# Editing a nanobody against ferrous iron transport protein A

The target is ferrous iron transport protein A from Gemmataceae, possibly one domain of it: MVLPLDMLQAGEWGEVAEIAGQSPLLQRLAEMGLRTGCRIRMVQPGTPCLLDLGGCKLCLRADDCSHIYVRVVSPCNR

The starting binder is a 126-residue nanobody: QVQLVESGGGLVQAGGSLRLSCAVSGRTSSRYFLGWFRQAPGKEREFVATIFWAIDSALYADSVKGRFTISRDTAKNMVFLQMNSLKIEDTALYYCAVIKATSYRGLTDSKSVAYWGQGTQVTVSS

Predicted structure:
Amino acid sequence: MVLPLDMLQAGEWGEVAEIAGQSPLLQRLAEMGLRTGCRIRMVQPGTPCLLDLGGCKLCLRADDCSHIYVRVVSPCNR
Amino acid sequence: QVQLVESGGGLVQAGGSLRLSCAVSGRTSSRYFLGWFRQAPGKEREFVATIFWAIDSALYADSVKGRFTISRDTAKNMVFLQMNSLKIEDTALYYCAVIKATSYRGLTDSKSVAYWGQGTQVTVSS
Repeated sequence: MVLPLDMLQAGEWGEVAEIAGQSPLLQRLAEMGLRTGCRIRMVQPGTPCLLDLGGCKLCLRADDCSHIYVRVVSPCNR
Repeated sequence: QVQLVESGGGLVQAGGSLRLSCAVSGRTSSRYFLGWFRQAPGKEREFVATIFWAIDSALYADSVKGRFTISRDTAKNMVFLQMNSLKIEDTALYYCAVIKATSYRGLTDSKSVAYWGQGTQVTVSS
């Protein structure tokens, strides 16, 4: 199932399925490796969202976070 | 406000097929999940299927996976449930629903439903 990234709870993982946003930040993150197939962990949901991408913590506005669509990964793993 | 009108219920023999329709009216959002719940006599309302309105992405209860297909027509504001290989156990009142869950785990919880339809009866006979 594919859903907006901001629907993950703290500690949950998502695999990026689609990025629908056009913000400059999303474009920069795509150039840095935020693309289809990459795995992201939700550290802290909210406004803003705190994410973990490849060991780096990222702070995204809710608007940007909601345009990243992910497939929930490993709901059985804590 | 959102209103939901189900249709397509009826009597069908086991192994048969039915297609349920749900007309959605009122203010809609790309953030909505639309779906189906069902309630058999003497049982609690249970999740059947949901579809994310913005992306054609669906989730199914294990009991219906492979037999039921949820779909949507965004131009006509409609949601459909194609039910194949029907079993006697599928007999229930089927509800269209708008689900306003804040998390993935909330999508299957009836308490996350913001709007319910009135239901359409599906009866599967031997």

Residues are numbered sequentially along each chain, without an antibody numbering scheme. All structures and binding outcomes here are computed predictions, with no assay behind them.

The site centers on the target's N-terminus, where Met1, Val2, Leu3, Pro4 and Met7 offer a greasy surface, joined by Tyr69 and Val72 on a later strand. The target's polar Asp6, Gln9 and Glu12 lie alongside, and all three binder CDR loops take part. Each design edits the reference, meaning the best binder so far.

## Design 1: S103P

Q: In CDR3, the binder's Ser103 rests against target Gln9. What does proline do here?

A: It is predicted to impair binding, and the complex cannot be modelled reliably. Proline restricts the backbone, which may disturb the neighboring hydrogen bond between binder Tyr104 and target Met7.

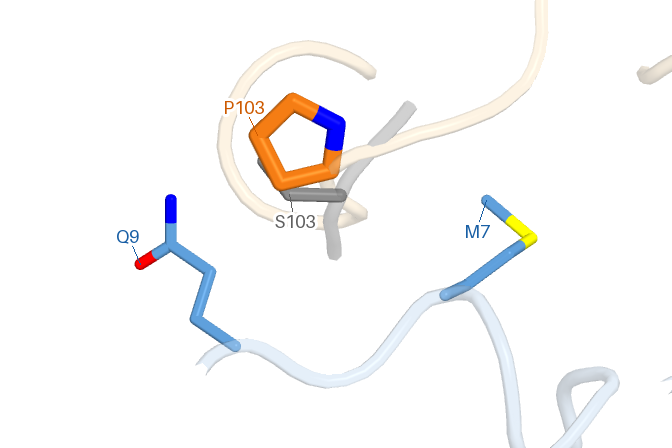
S103P near target Met7 and Gln9, with the old side chain gray, the new one orange and target residues blue. Throughout, dashed lines are the polar contacts of just the one model drawn; a bond that most other predictions lack is treated as absent in the text.

## Design 2: T102R and S110T

Q: Binder Thr102 grazes target Asp6 and Met7, while Ser110 has no lasting contact. How do arginine and threonine compare?

A: The pair is predicted to be neutral. Despite its charge, Arg102 only brushes the same two residues, and Thr110 stays clear of the target.

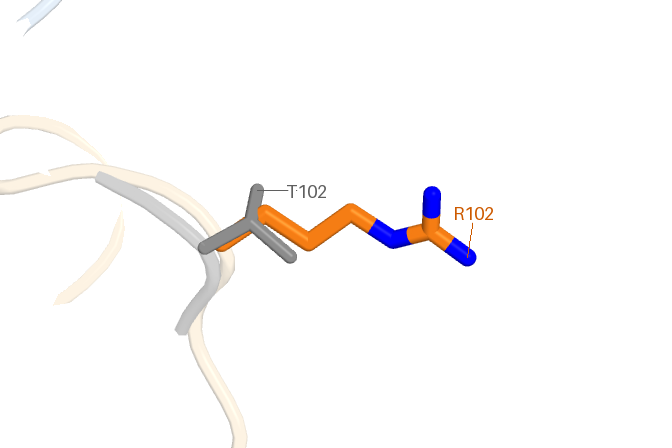
T102R, with no target residue close enough to draw.

## Design 3: I55A

Q: Ile55 in CDR2 leans on target Tyr69. What happens when it shrinks to alanine?

A: Predicted binding is about the same. Ala55 still meets Tyr69, so a methyl group seems enough to maintain this contact.

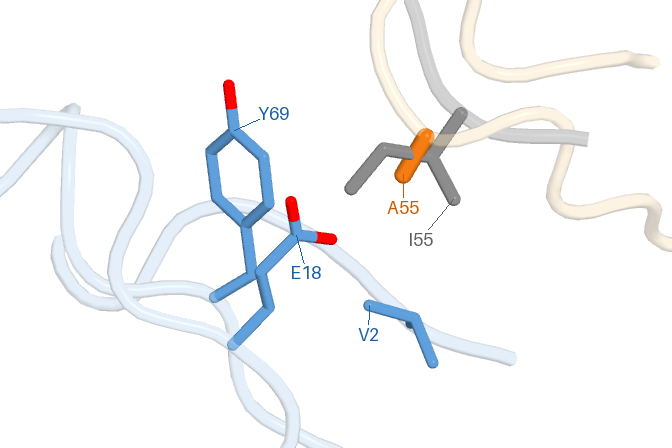
I55A beside target Val2, Glu18 and Tyr69.

## Design 4: L59F and R105G

Q: Binder Leu59 lies against target Met1, and Arg105 skims target Gln9 and Glu12. What comes of phenylalanine and glycine in their places?

A: This design is expected to be a weaker binder, with no dependable docking. The ring might crowd Met1, or glycine might loosen CDR3, but the two effects cannot be separated.

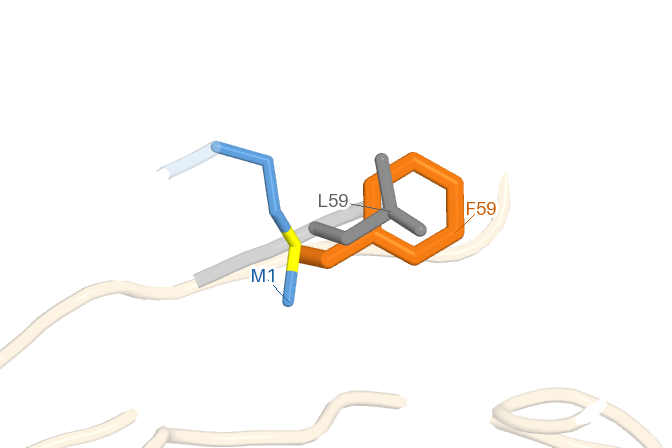
L59F next to target Met1.

## Design 5: F52D and S103G

Q: The binder's Phe52 covers target Pro4 and Tyr69, and Ser103 meets target Gln9. How do aspartate and glycine fare?

A: Together they are predicted to be deleterious, and the binder's placement becomes uncertain. Putting a charge against two rings is plausibly costly, though a more flexible CDR3 could also be responsible.

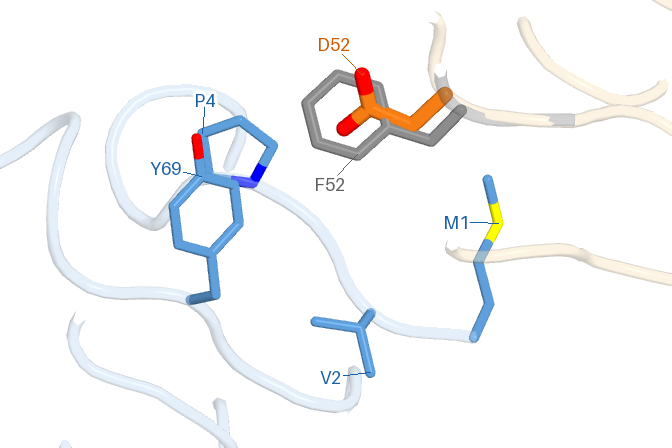
F52D among target Met1, Val2, Pro4 and Tyr69.

## Design 6: I55L and Y104W

Q: Binder Ile55 touches target Tyr69. Tyr104 sits against target Met1, Leu3 and Val72 and shares a backbone hydrogen bond with Met7. What do leucine and tryptophan change?

A: Predicted binding holds level. Leu55 adds target Val2. Trp104 keeps Leu3, Val72 and the backbone bond, but trades Met1 for packing and a hydrogen bond with target Glu12. The gains and losses may cancel.

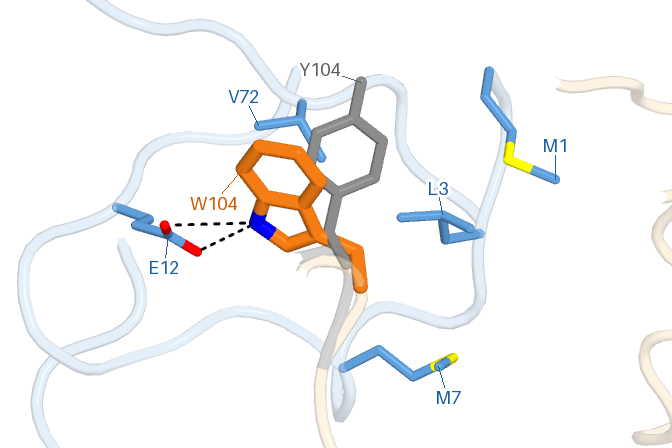
Y104W with target Met1, Leu3, Met7, Glu12 and Val72.

## Design 7: R31E and S57V

Q: Arg31 in CDR1 lies on target Pro4 and forms a salt bridge with Asp6. Binder Ser57 touches target Val2 and hydrogen bonds to its backbone. What follows from glutamate and valine?

A: The edits are predicted to impair binding, and no trustworthy arrangement emerges. Glutamate would face a like charge in Asp6, and valine has no hydroxyl to offer Val2. Either could account for the result.

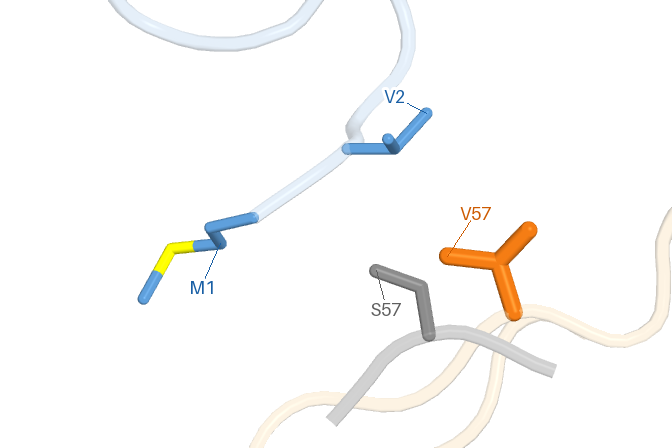
S57V near target Met1 and Val2.

## Design 8: L59N and Y104H

Q: Binder Leu59 and Tyr104 both touch target Met1, and Tyr104 also meets Leu3, Met7 and Val72. What about asparagine and histidine?

A: Little changes in predicted binding. Asn59 stays on Met1, while His104 leaves it, keeps the other contacts and hydrogen bonds to target Glu12. Binder Thr50 now meets Met1, and Arg105 hydrogen bonds to target Gln9. Position 104 appears to accept several rings.

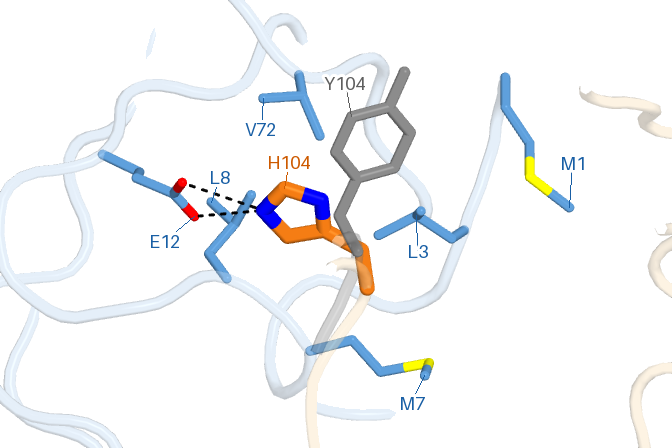
Y104H with target Met1, Leu3, Met7, Leu8, Glu12 and Val72.

## Design 9: S103W and S110T

Q: Binder Ser103 contacts target Gln9, and Ser110 has no stable partner. What is the effect of tryptophan and threonine?

A: The pair is predicted to improve binding and becomes the reference. Trp103 retains Gln9 and hydrogen bonds to target Glu12. Binder Tyr104 lets go of Met1, gaining target Leu8 and both packing and a hydrogen bond with Glu12. Since Thr110 remains off the interface, the large indole is the likelier cause, though it is not tested alone.

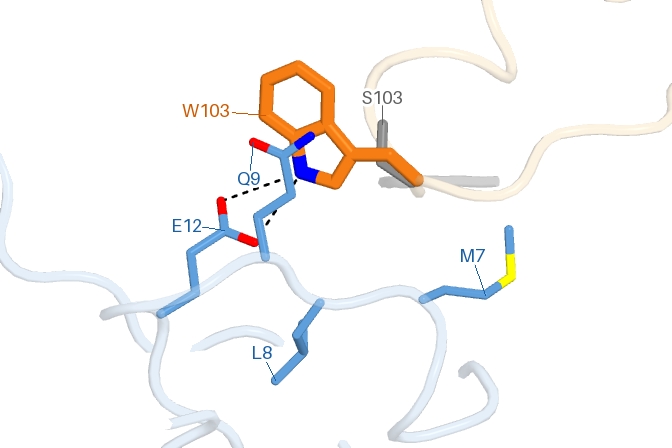
S103W near target Met7, Leu8, Gln9 and Glu12.

## Design 10: F33I and W103T

Q: Phe33 in CDR1 sits on target Met1 and Met7, while binder Trp103 engages target Gln9 and Glu12. How do isoleucine and threonine perform?

A: A weaker binder is expected, and its position on the target is unresolved. Both edits replace a broad ring with a smaller, branched side chain, so either may leave a gap.

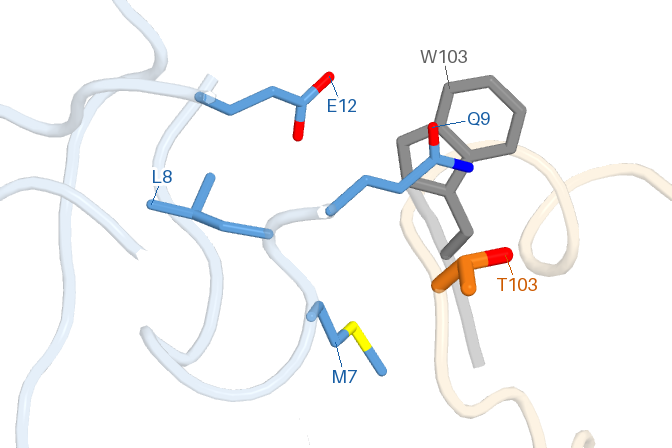
W103T near target Met7, Leu8, Gln9 and Glu12.

## Design 11: I55L

Q: In the current reference, binder Ile55 touches target Val2 and Tyr69. What does leucine do by itself?

A: It is predicted to be beneficial and is carried forward. Leu55 has the same partners, and binder Phe52 now also reaches target Leu3. Moving the side chain's branch point may let CDR2 settle more closely. Design 6 includes this edit without a predicted gain, so the surrounding sequence seems to matter.

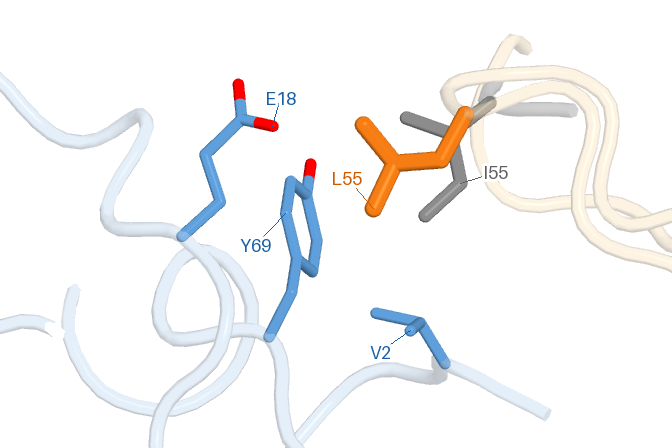
I55L beside target Val2, Glu18 and Tyr69.

## Design 12: T102R and Y104W

Q: Binder Thr102 brushes target Asp6 and Met7. Tyr104 contacts target Leu3, Leu8 and Val72, and hydrogen bonds to Glu12 and the Met7 backbone. How do arginine and tryptophan fare in this setting?

A: The design is expected to be a stronger binder and takes over as the reference. Arg102 remains marginal. Trp104 keeps both hydrogen bonds and now packs against Met7, while its own Glu12 packing drops away. Binder Trp103 gives up its bond to Glu12 and spreads over target Met7, Leu8 and Pro45.

Both edits appear earlier in pairs predicted to be neutral. Adjacent tryptophans may cover this greasy patch especially well, but a role for Arg102 cannot be excluded.

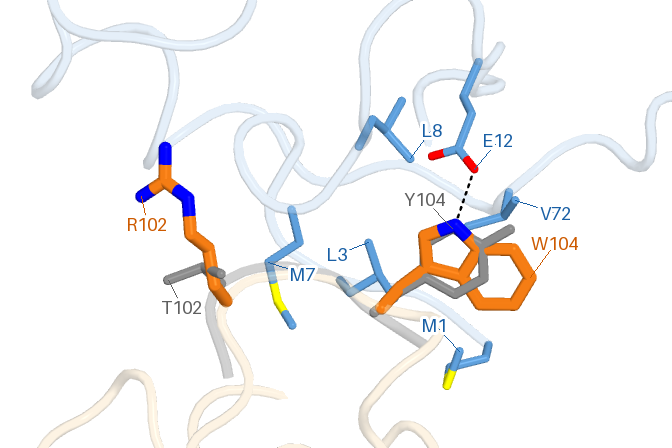
Y104W and T102R, with target Met1, Leu3, Met7, Leu8, Glu12 and Val72.

## Design 13: Y32D and D109S

Q: Neither Tyr32 nor Asp109 of the binder holds on to the target. Do aspartate and serine make a difference?

A: The predicted effect is neutral, and the reference stands. The new side chains also lack partners, which probably explains the tolerance.

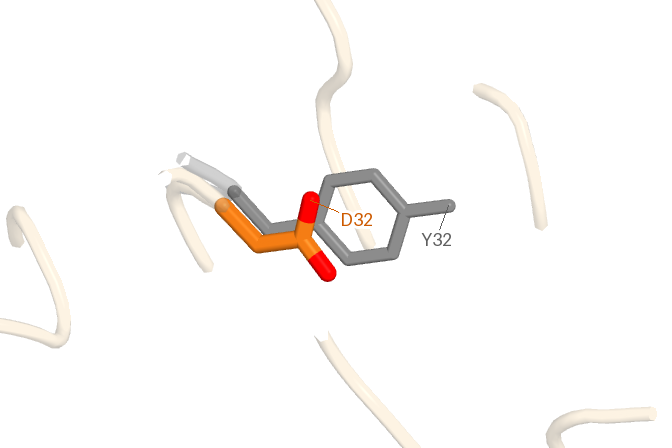
Y32D, with no target residue within drawing range.

## Design 14: L55F and L107F

Q: Binder Leu55 nestles against target Val2 and Tyr69, and Leu107 against target Met1 and Met7. What if both become phenylalanine?

A: Binding is predicted to be greatly impaired, with no credible model of the complex. A rigid ring may be too bulky for one or both spaces, although the pair cannot show which.

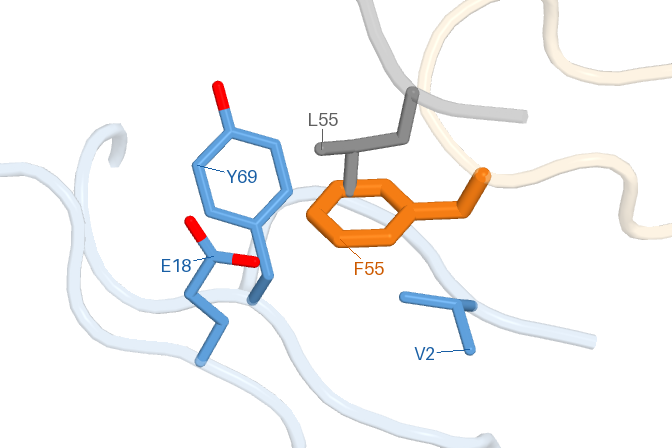
L55F beside target Val2, Glu18 and Tyr69.

## Design 15: D56G and G106L

Q: Asp56 in CDR2 and Gly106 in CDR3 make no persistent target contact. What do glycine and leucine bring?

A: They are predicted to improve binding, and both enter the reference. Neither new residue engages the target, so contacts do not explain the gain. A change in loop shape or flexibility is one possibility.

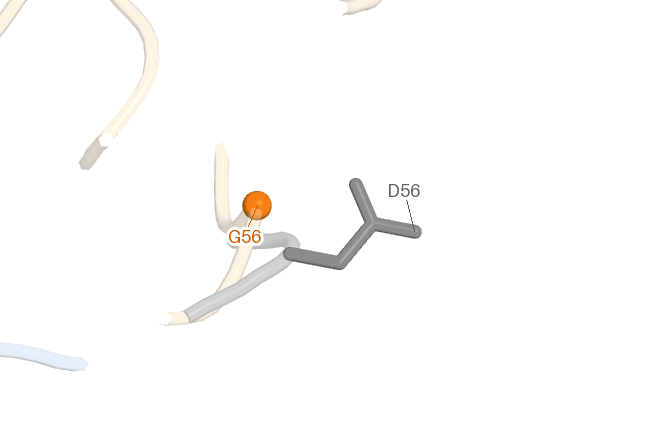
D56G, with no target residue near enough to show.

## Design 16: L34M and A58T

Q: Binder Leu34 is off the interface, and Ala58 only grazes target Met1. How do methionine and threonine compare?

A: No real change in binding is predicted, so neither is kept. Met34 stays out of contact, and Thr58 is as peripheral as the alanine it replaces.

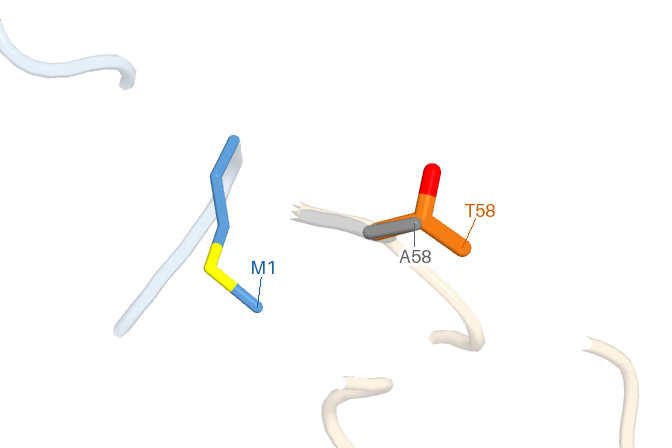
A58T near target Met1.

## Design 17: T28I and L34M

Q: Thr28 and Leu34 in CDR1 have no regular target partners. What happens with isoleucine and methionine?

A: This pair is predicted to be neutral, leaving the reference in place. Neither side chain finds the target, so the greasier Ile28 apparently has nothing to cover there.

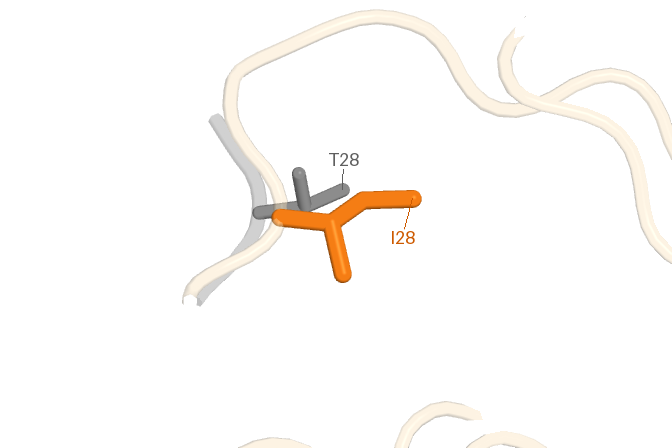
T28I, with no target residue close enough to appear.

## The resulting binder

The best overall is design 15: QVQLVESGGGLVQAGGSLRLSCAVSGRTSSRYFLGWFRQAPGKEREFVATIFWALGSALYADSVKGRFTISRDTAKNMVFLQMNSLKIEDTALYYCAVIKARWWRLLTDTKSVAYWGQGTQVTVSS

It carries I55L, D56G, T102R, S103W, Y104W, G106L and S110T. It is expected to be a much stronger binder than the start, though the modelled interface is only moderately confident. In this model, binder Arg102 hydrogen bonds to the backbone of target Asp6, and Arg105 forms a salt bridge with target Glu12.

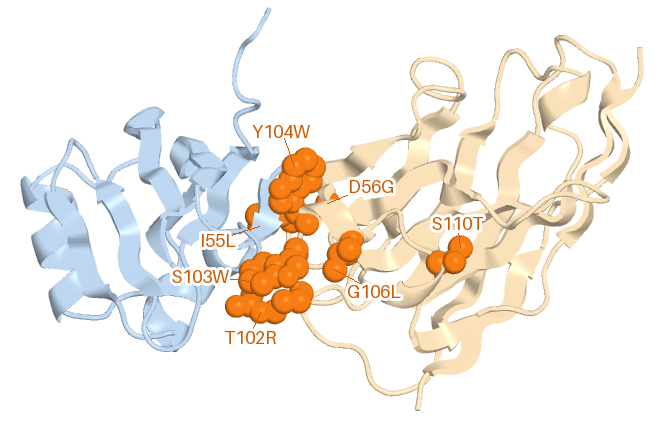
The final complex, with the target pale blue, the binder pale orange and side chains that differ from the start as orange spheres.

## What this target wants

The predictions favor aromatic cover for the target's N-terminal patch. Binder Phe33 lies on Met1 and Met7, Phe52 on Leu3, Pro4 and Tyr69, and Trp103 on Met7, Leu8, Gln9 and Pro45. Position 104 suits a ring that can cover target Leu3 and Val72 and hydrogen bond to Glu12 while preserving the backbone bond to Met7.

Around these rings, the favored design has leucine at 55, facing target Tyr69, and at 59 and 107, facing the target's methionines. Its polar anchors are arginines at 31, 102 and 105 near the acidic Asp6 and Glu12, plus a serine at 57 for the Val2 backbone.

The predictions disfavor proline at 103. With less certainty, because these edits come in pairs, they also argue against phenylalanine at 55, 59 or 107, acids at 31 or 52, glycine at 103 or 105, and branched replacements for Phe33, Ser57 or Trp103. Bulk appears welcome at 103 and 104, while the leucine sites look safer without it.